# Nanobody edits against a stanniocalcin-like protein from Mytilus

The target is a stanniocalcin-like protein from the mussel genus Mytilus; the sequence may be one domain of it.

Target sequence: MTPLRYNMQDVRSECTDWAHNGTCDFYDCFEQRFPCGSSGYALGYGGKYCRKFQQPQFRSLFNAAGQVFLDKMSKCEMDAVLPFYEQQSITCSAEYDMVFKHQEDCYIQSGYCDVVLE

Starting design, a nanobody (VHH) numbered sequentially from its first residue: QVQLVESGGGLVQAGGSLRLSCAASGFTVSNVDMHWYRQAPGKEREWVAAIYANSDDTHYADSVKGRFTISRDNAKNTVYLQMNSLKPEDTAVYYCNVFILSVSENFGYYWGQGTQVTVSS

A model of the two together, with the target as the first chain:
Amino acid sequence: MTPLRYNMQDVRSECTDWAHNGTCDFYDCFEQRFPCGSSGYALGYGGKYCRKFQQPQFRSLFNAAGQVFLDKMSKCEMDAVLPFYEQQSITCSAEYDMVFKHQEDCYIQSGYCDVVLE
Amino acid sequence: QVQLVESGGGLVQAGGSLRLSCAASGFTVSNVDMHWYRQAPGKEREWVAAIYANSDDTHYADSVKGRFTISRDNAKNTVYLQMNSLKPEDTAVYYCNVFILSVSENFGYYWGQGTQVTVSS
Repeated sequence: MTPLRYNMQDVRSECTDWAHNGTCDFYDCFEQRFPCGSSGYALGYGGKYCRKFQQPQFRSLFNAAGQVFLDKMSKCEMDAVLPFYEQQSITCSAEYDMVFKHQEDCYIQSGYCDVVLE
Repeated sequence: QVQLVESGGGLVQAGGSLRLSCAASGFTVSNVDMHWYRQAPGKEREWVAAIYANSDDTHYADSVKGRFTISRDNAKNTVYLQMNSLKPEDTAVYYCNVFILSVSENFGYYWGQGTQVTVSS
């Protein structure tokens, strides 16, 4: 059984707003609330890819539809994790299960079929 | 073009072991995050395990943690799922999965066709 992590800080409305707006700083809030470490989901996966999708050098490889895909993908992933941020305790492994359970849905609804690389 | 071909499924008694293989082509397995999923008849597909790009970081669903091990062999461009202490509830079709973010290596989201694992009591 994976150990529970108890919240270290309260839910903050600023952080929930960041998740709704697709702002990568949400993952720092998540880590402050539930410290799972640099190899945990928030810092090691979600936040890492969210920030990569915002890099100008990476984005320039995509047309306009592709850049929209990157933004929607980031938001969809944050929406999947937000219910975990709002809980009193979590297991660090439960974040991965929730995100990966919904990953294909996020990929499709974010417009993967319309992506054209420049 | 990207292909994922799973193999190694079969019929095994409870408590037994199997090793699944996912042979990949069209991309380099060490450069991407690789996943195993499974789907039992009439159930939603569920995530099982992940191995991350350029590291040995692995993660598992709680239902398989301590029993299953994901690994890769870069020389064979293949990902494995070692399944030990198998239970009847592990019965499912097992799928290999990748989301390729590399522009030079066929950007996209891909599934294999799956391999059946049946665990008898």

Nothing here was measured in a lab: the structures are computed, and each effect was called from how a structure prediction model rated the interface.

## F107→Y + Y109→F

Both edits sat in CDR3 and swapped one aromatic for another, moving a hydroxyl from position 109 to 107. In the starting design, the first incumbent, binder F107 packed against target F62 and F69. Binder Y109 lay against target E104 and Y107, and its backbone hydrogen-bonded to Y107.

The pair ranked far worse, so the starting design remained the incumbent. The model settled on no reliable pose, leaving no new contacts to read. One possible reason is that a hydroxyl suited the greasy surroundings of position 107 poorly, but the two edits were not separated.

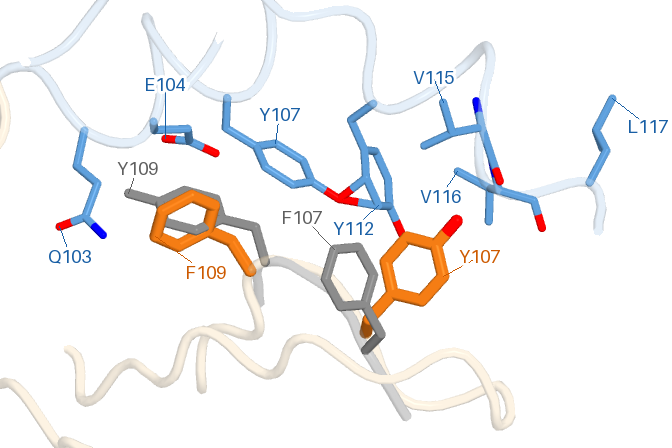
Close-up of F107→Y + Y109→F, with the old side chains in gray, the new ones in orange and target residues Q103, E104, Y107, Y112, V115, V116 and L117 in blue. These views use one predicted model apiece and draw its polar contacts as dashes; the discussion ignores those that don't recur across predictions.

## Y109→D

This single edit put a short, acidic side chain where Y109 had packed on target E104 and Y107, with a backbone hydrogen bond to Y107.

Predicted binding was far weaker, and the incumbent stayed. The predicted pose was too uncertain to show what D109 touched. A likely factor is charge: aspartate brings a second negative group close to target E104, and it gives up the tyrosine's aromatic ring.

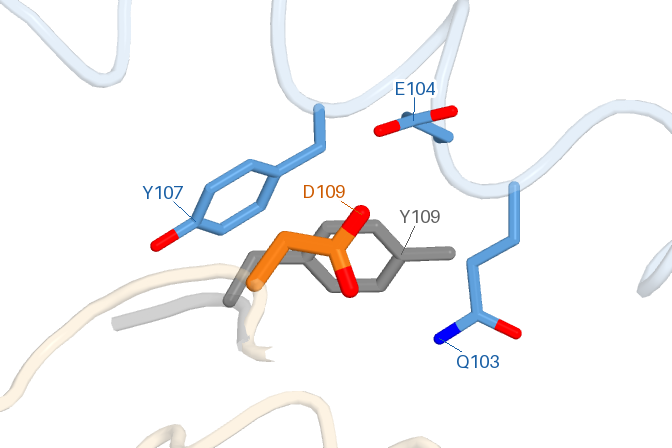
Close-up of Y109→D laid onto the earlier design's pose, with target residues Q103, E104 and Y107.

## F107→Y + Y109→R

Here the tyrosine at 107 came with a long, positively charged arginine at 109. The residues being replaced were the same as before: F107 on target F62 and F69, and Y109 beside E104 and Y107.

This design came out far behind in the prediction and was not carried forward. Again no trustworthy pose emerged. Arginine's charge is opposite to that of E104, yet that potential match did not rescue the pair. The contacts cannot say which edit did the damage.

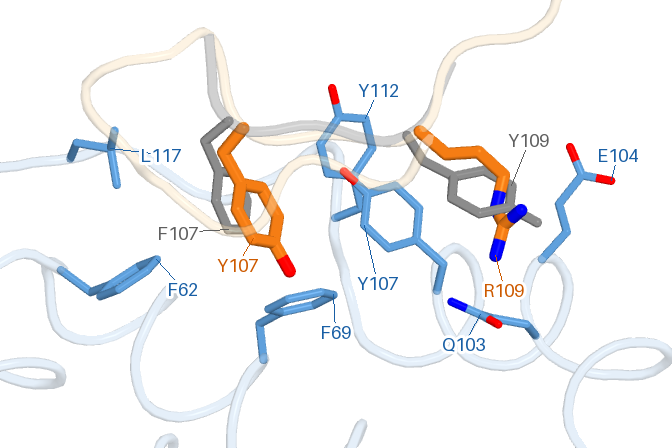
Close-up of F107→Y + Y109→R laid onto the earlier design's pose, with target residues F62, F69, Q103, E104, Y107, Y112 and L117.

## F107→V

With position 109 left alone, this edit trimmed F107 to a smaller, still greasy valine. The phenylalanine had been packing on target F62 and F69.

The design ranked worse, a plain loss, and the incumbent held. V107 packed on target V115 instead of the two phenylalanines. Nearby, binder L101 picked up F62 but let go of Y49. The likely reason is size: valine is greasy enough for this patch but too small to fill the space a phenyl ring fills.

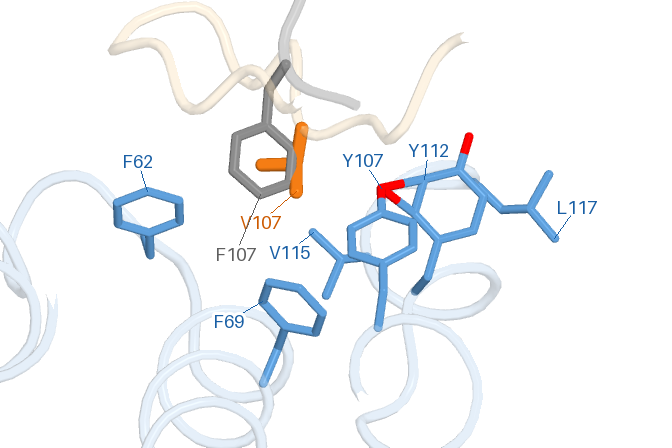
Close-up of F107→V, with target residues F62, F69, Y107, Y112, V115 and L117.

## G108→N + Y110→L

These CDR3 edits gave glycine 108 a polar side chain and exchanged the aromatic Y110 for leucine. Both old residues made only light contact: G108 with target Y107 and Y112, Y110 with Y112.

The pair was expected to hurt badly, and the incumbent did not change. No dependable pose was found. Asparagine is bulkier and less flexible in its backbone than glycine, which may have disturbed the loop, though the leucine could equally be responsible.

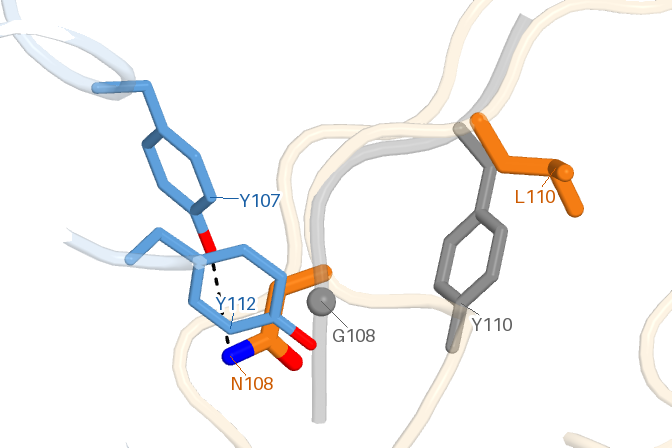
Close-up of G108→N + Y110→L, with target residues Y107 and Y112.

## S30→I

This edit placed a large, greasy isoleucine in CDR1, at a position where S30 had no lasting contact with the target.

The result was a tie, so the incumbent was kept. I30 did not reach the target either. Binder H59, in CDR2, gained packing on target S39, but that brought no predicted benefit. A side chain that touches nothing on the target has little direct way to change the interface.

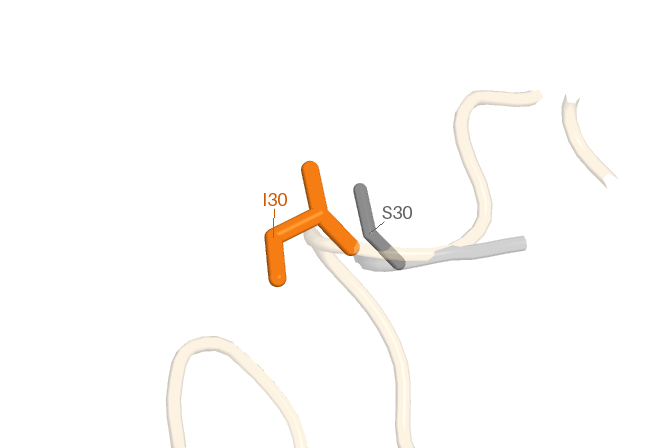
Close-up of S30→I, with no target residue near enough to be drawn.

## F99→H + G108→Y

Both edits were in CDR3. F99, which packed on target F69 and Y107, became the more polar histidine, while G108, lightly touching Y107 and Y112, became a bulky tyrosine.

This design ranked far worse and was dropped. The model gave no pose firm enough to interpret. Adding a large ring at a glycine position is a plausible source of trouble, but the histidine came with it, so the blame stays shared.

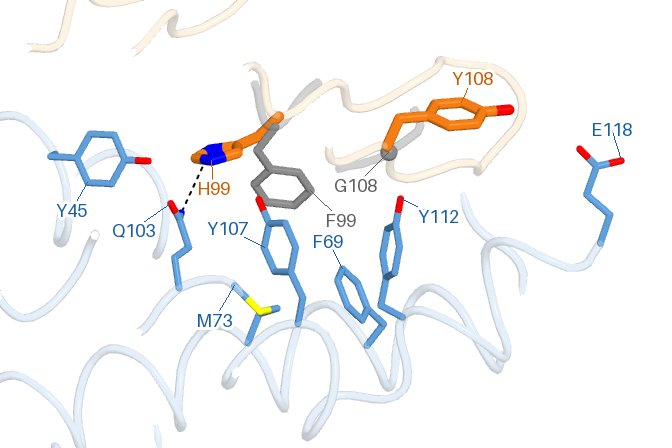
Close-up of F99→H + G108→Y, with target residues Y45, F69, M73, Q103, Y107, Y112 and E118.

## Y52→F

In CDR2, this edit removed only a hydroxyl. Y52 had packed on target Y45 and Y96, with no hydrogen bond to the target.

Predicted binding was far stronger, and the Y52→F design became the new incumbent. F52 kept Y45 and Y96 and added packing on target F100. The likely reason is polarity: among these aromatic rings, the hydroxyl had no partner on the target, and a plain phenyl ring suits such company better.

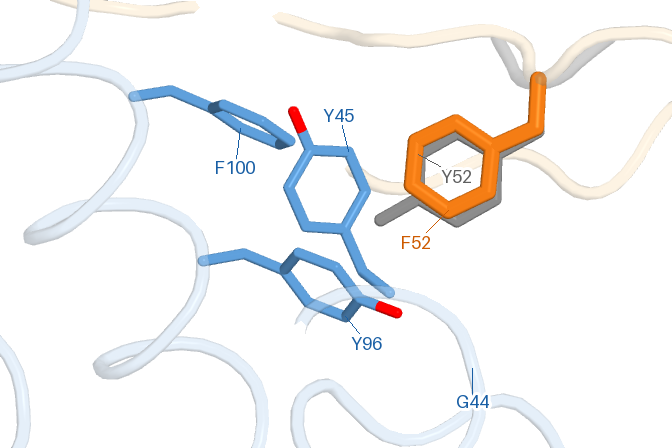
Close-up of Y52→F, with target residues G44, Y45, Y96 and F100.

## D33→L + F107→W

Built on the F52 incumbent, this pair exchanged an acidic CDR1 residue for a greasy one and enlarged the ring at 107. D33 had hydrogen-bonded to target Y49. F107 now packed on target F62, F69, Y112 and V115.

The design fell far behind in the prediction, leaving the incumbent in place. Its pose was not reliable. Leucine's side chain cannot make the hydrogen bond that D33 made, and tryptophan may be too big for the space at 107; either could explain the loss.

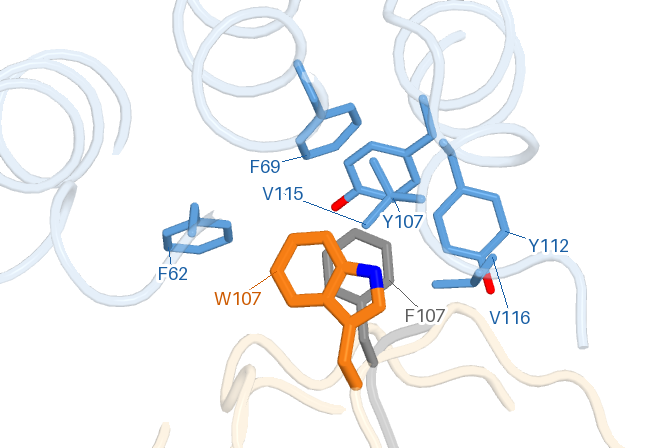
Close-up of F107→W, with target residues F62, F69, Y107, Y112, V115 and V116.

## F52→T + H59→Y

Two CDR2 edits came together: a small, polar threonine for F52, and a tyrosine for H59. F52 packed on target Y45, Y96 and F100. H59 packed on Y96 and hydrogen-bonded to it.

This ranked far worse, and the incumbent survived. T52 made only slight contact with Y45, and Y59 packed on Y96 without the hydrogen bond. New polar contacts from D33 to Y45 and from E44 to K101 did not make up for it. Threonine lacks the bulk and aromatic ring that position 52 had been using, a probable part of the loss.

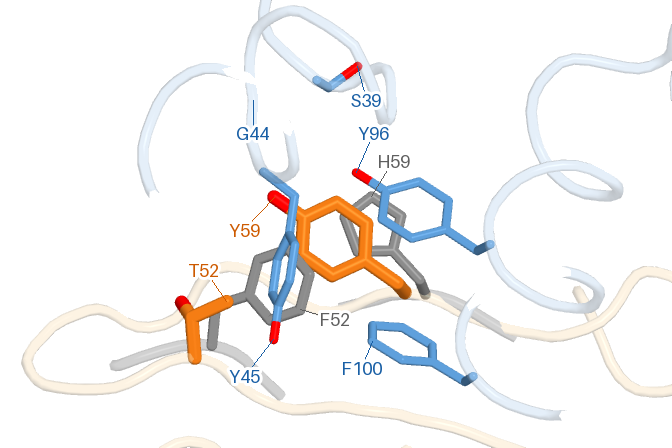
Close-up of F52→T + H59→Y, with target residues S39, G44, Y45, Y96 and F100.

## F99→N + Y109→V

This CDR3 pair replaced two aromatics, one with a polar asparagine and one with a compact, greasy valine. F99 had packed on target F69 and Y107, and Y109 on E104 and Y107.

The pair came out ahead, a plain gain, and became the incumbent, now carrying F52, N99 and V109. N99 hydrogen-bonded to target Q103 and still packed on Y107. V109 packed on E104, Y107 and Y112, and L101 also reached Y107. A polar side chain beside polar Q103 is a sensible match, but the credit cannot be split between the two edits.

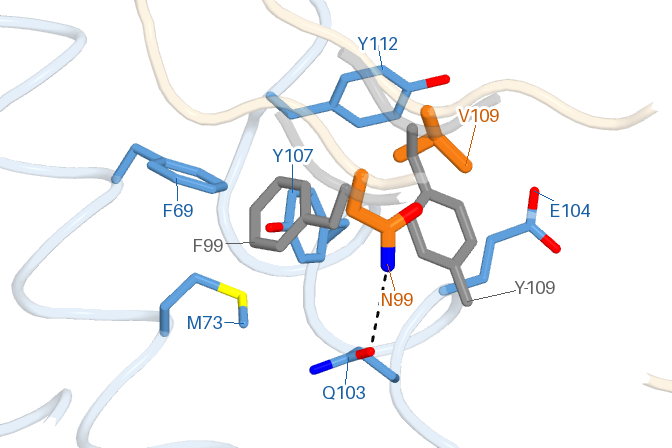
Close-up of F99→N + Y109→V, with target residues F69, M73, Q103, E104, Y107 and Y112.

## H59→F + N99→F

On the new incumbent, this pair put phenylalanine at 59 in CDR2 and restored it at 99 in CDR3. H59 packed on target S39 and Y96 and hydrogen-bonded to Y96. N99 hydrogen-bonded to Q103 and packed on Y107.

Predicted binding was far weaker, so the incumbent stood. F59 still packed on S39 and Y96, and F99 on F69 and Y107, but both hydrogen bonds were gone, as was L101's contact with Y107. The lost polar pairings are the likeliest cause; which mattered more is unknown.

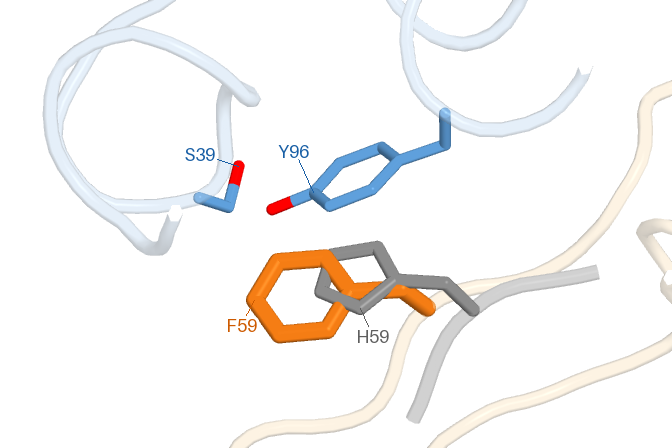
Close-up of H59→F, with target residues S39 and Y96.

## H59→N + N99→M

The same two positions changed again, this time to a shorter polar residue at 59 and a long, greasy one at 99. The incumbent's H59 and N99 each had a hydrogen bond, to target Y96 and Q103 respectively.

The design ranked far worse and was not kept. N59 packed on Y96 but lost S39, and M99 packed on Y107. Neither hydrogen bond remained. Asparagine is polar, yet being polar was not enough to replace histidine here, perhaps because it is smaller.

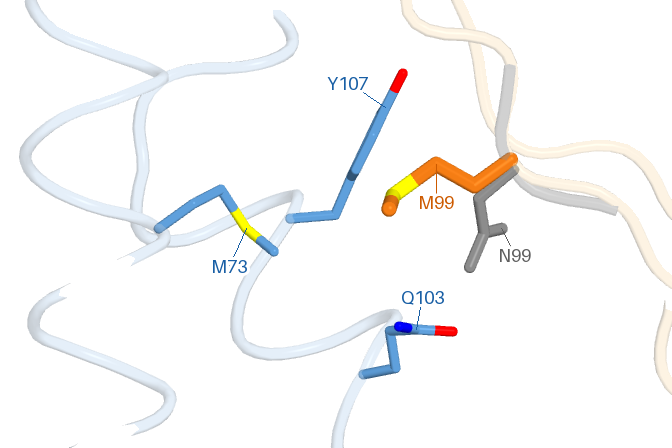
Close-up of N99→M, with target residues M73, Q103 and Y107.

## H59→F + F107→M

This pair combined phenylalanine at 59 with a flexible, non-aromatic methionine at 107. H59 had its packing on target S39 and Y96 plus the hydrogen bond to Y96. F107 packed on F62, F69, Y112, V115 and V116.

It was expected to hurt badly, and the incumbent was unchanged. F59 kept only Y96, while M107 kept everything except F62. L101 shifted from Y107 toward F62 and F69, and binder R45 lost its salt bridge with E104 as E44 gained one with K101. The loss of histidine's hydrogen bond is a likely contributor, though not an isolated one.

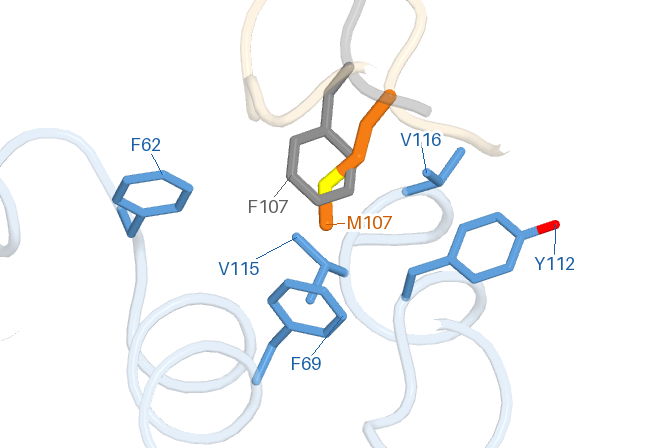
Close-up of F107→M, with target residues F62, F69, Y112, V115 and V116.

## F107→E

This single edit put a negative charge in place of the phenyl ring that packed on target F62, F69, Y112, V115 and V116.

Predicted binding dropped by a large margin, and the incumbent stayed. E107 made only faint contact with Y112 and V115. L101 moved onto F62 and F69 but lost Y107. A charged group is a poor match for a mostly greasy patch, which probably explains the result.

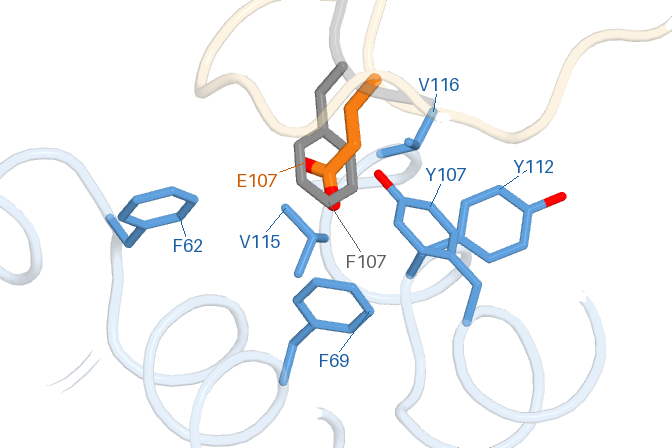
Close-up of F107→E, with target residues F62, F69, Y107, Y112, V115 and V116.

## H35→L + H59→M

Two histidines became greasy, non-aromatic residues. H35, in CDR1, packed on target F100; H59 packed on S39 and Y96 and hydrogen-bonded to Y96.

The design ranked far worse, and the incumbent remained. L35 still packed on F100, but M59 kept only Y96. New packing from A50 on F100 and a hydrogen bond from the backbone of V109 to Y112 did not compensate. Methionine's inability to replace the hydrogen bond at 59 fits the loss, although H35→L may have contributed.

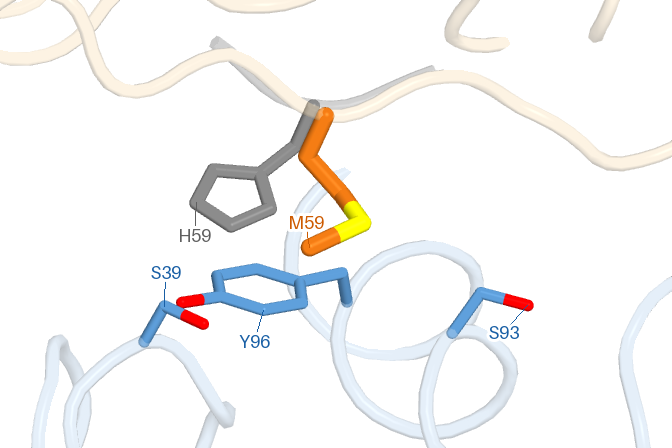
Close-up of H59→M, with target residues S39, S93 and Y96.

## V103→I + F107→Y

In CDR3, one edit slightly enlarged V103, which packed on target L61 and F62. The other added a hydroxyl to F107, which packed on F62, F69, Y112, V115 and V116.

The pair came out behind, a plain loss, and was set aside. I103 held the same two contacts. The side chain of Y107 hydrogen-bonded to the backbone of target Y112 and packed on Y112 and V115, but lost F62, F69 and V116. The new hydrogen bond apparently did not repay the lost greasy packing.

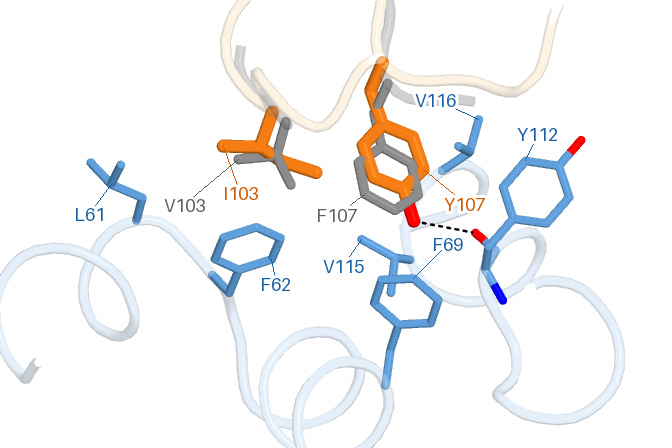
Close-up of V103→I + F107→Y, with target residues L61, F62, F69, Y112, V115 and V116.

## F107→S

This edit cut F107 down to a tiny, polar serine, at the same five-residue patch of F62, F69, Y112, V115 and V116.

It ranked far worse, and the incumbent was retained. S107 only grazed Y112 and V115. L101 again gained F62 and F69 and lost Y107. Serine is too small and too polar to replace a ring in this setting, the likely reason for the drop.

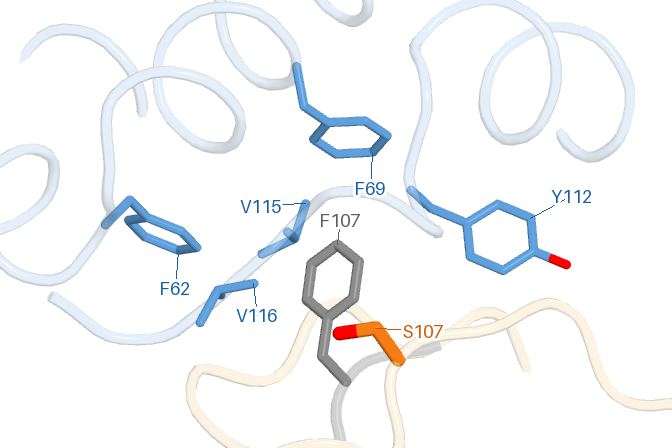
Close-up of F107→S, with target residues F62, F69, Y112, V115 and V116.

## The final design

The overall best was the incumbent carrying Y52→F, F99→N and Y109→V. It ranked far better than the starting design, with a confidently predicted interface.

Final design: QVQLVESGGGLVQAGGSLRLSCAASGFTVSNVDMHWYRQAPGKEREWVAAIFANSDDTHYADSVKGRFTISRDNAKNTVYLQMNSLKPEDTAVYYCNVNILSVSENFGVYWGQGTQVTVSS

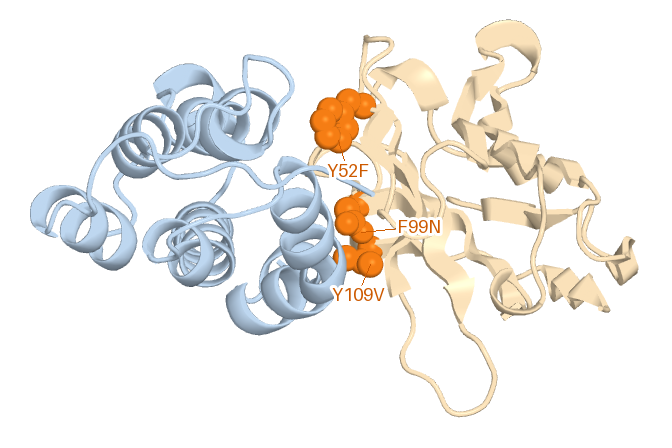
The whole final complex, with the target in pale blue, the binder in pale orange and the side chains that differ from the start as orange spheres.

## What this target wants from a binder

The predictions favor a large, greasy aromatic at binder position 107, facing target F62, F69, Y112, V115 and V116. Valine, glutamate and serine each lost there on their own. Tyrosine, tryptophan and methionine also lost, but only alongside other edits, so the case against them is less certain.

Position 52 favors phenylalanine, which packs among target Y45, Y96 and F100. Removing the tyrosine's hydroxyl was a large predicted gain by itself. Threonine lost, though together with a change at 59.

Position 59 appears to favor histidine, which both packs on target Y96 and hydrogen-bonds to it. Tyrosine, phenylalanine, asparagine and methionine all lost that bond and ranked far worse, but always in pairs.

At 99 and 109, asparagine and valine are favored as a pair: one meets target Q103 and Y107, the other E104, Y107 and Y112. Their separate shares are unknown. An acidic residue at 109, near E104, is best avoided. Glycine at 108 looks worth keeping, since both designs that changed it failed, each with a second edit.

Elsewhere, D33, H35, L101 and V103 contribute contacts in CDR1 and CDR3, and the framework adds Y37, R45, W47, D62 and W111. No edit tested any of these alone, so keeping them is the cautious choice. Position 30 touches nothing on the target and seems free to vary, with little to gain.

Overall, the predictions favor aromatic bulk against the greasy patches, polar side chains where Y96 and Q103 can pair with them, and no charge or undersized residue at position 107.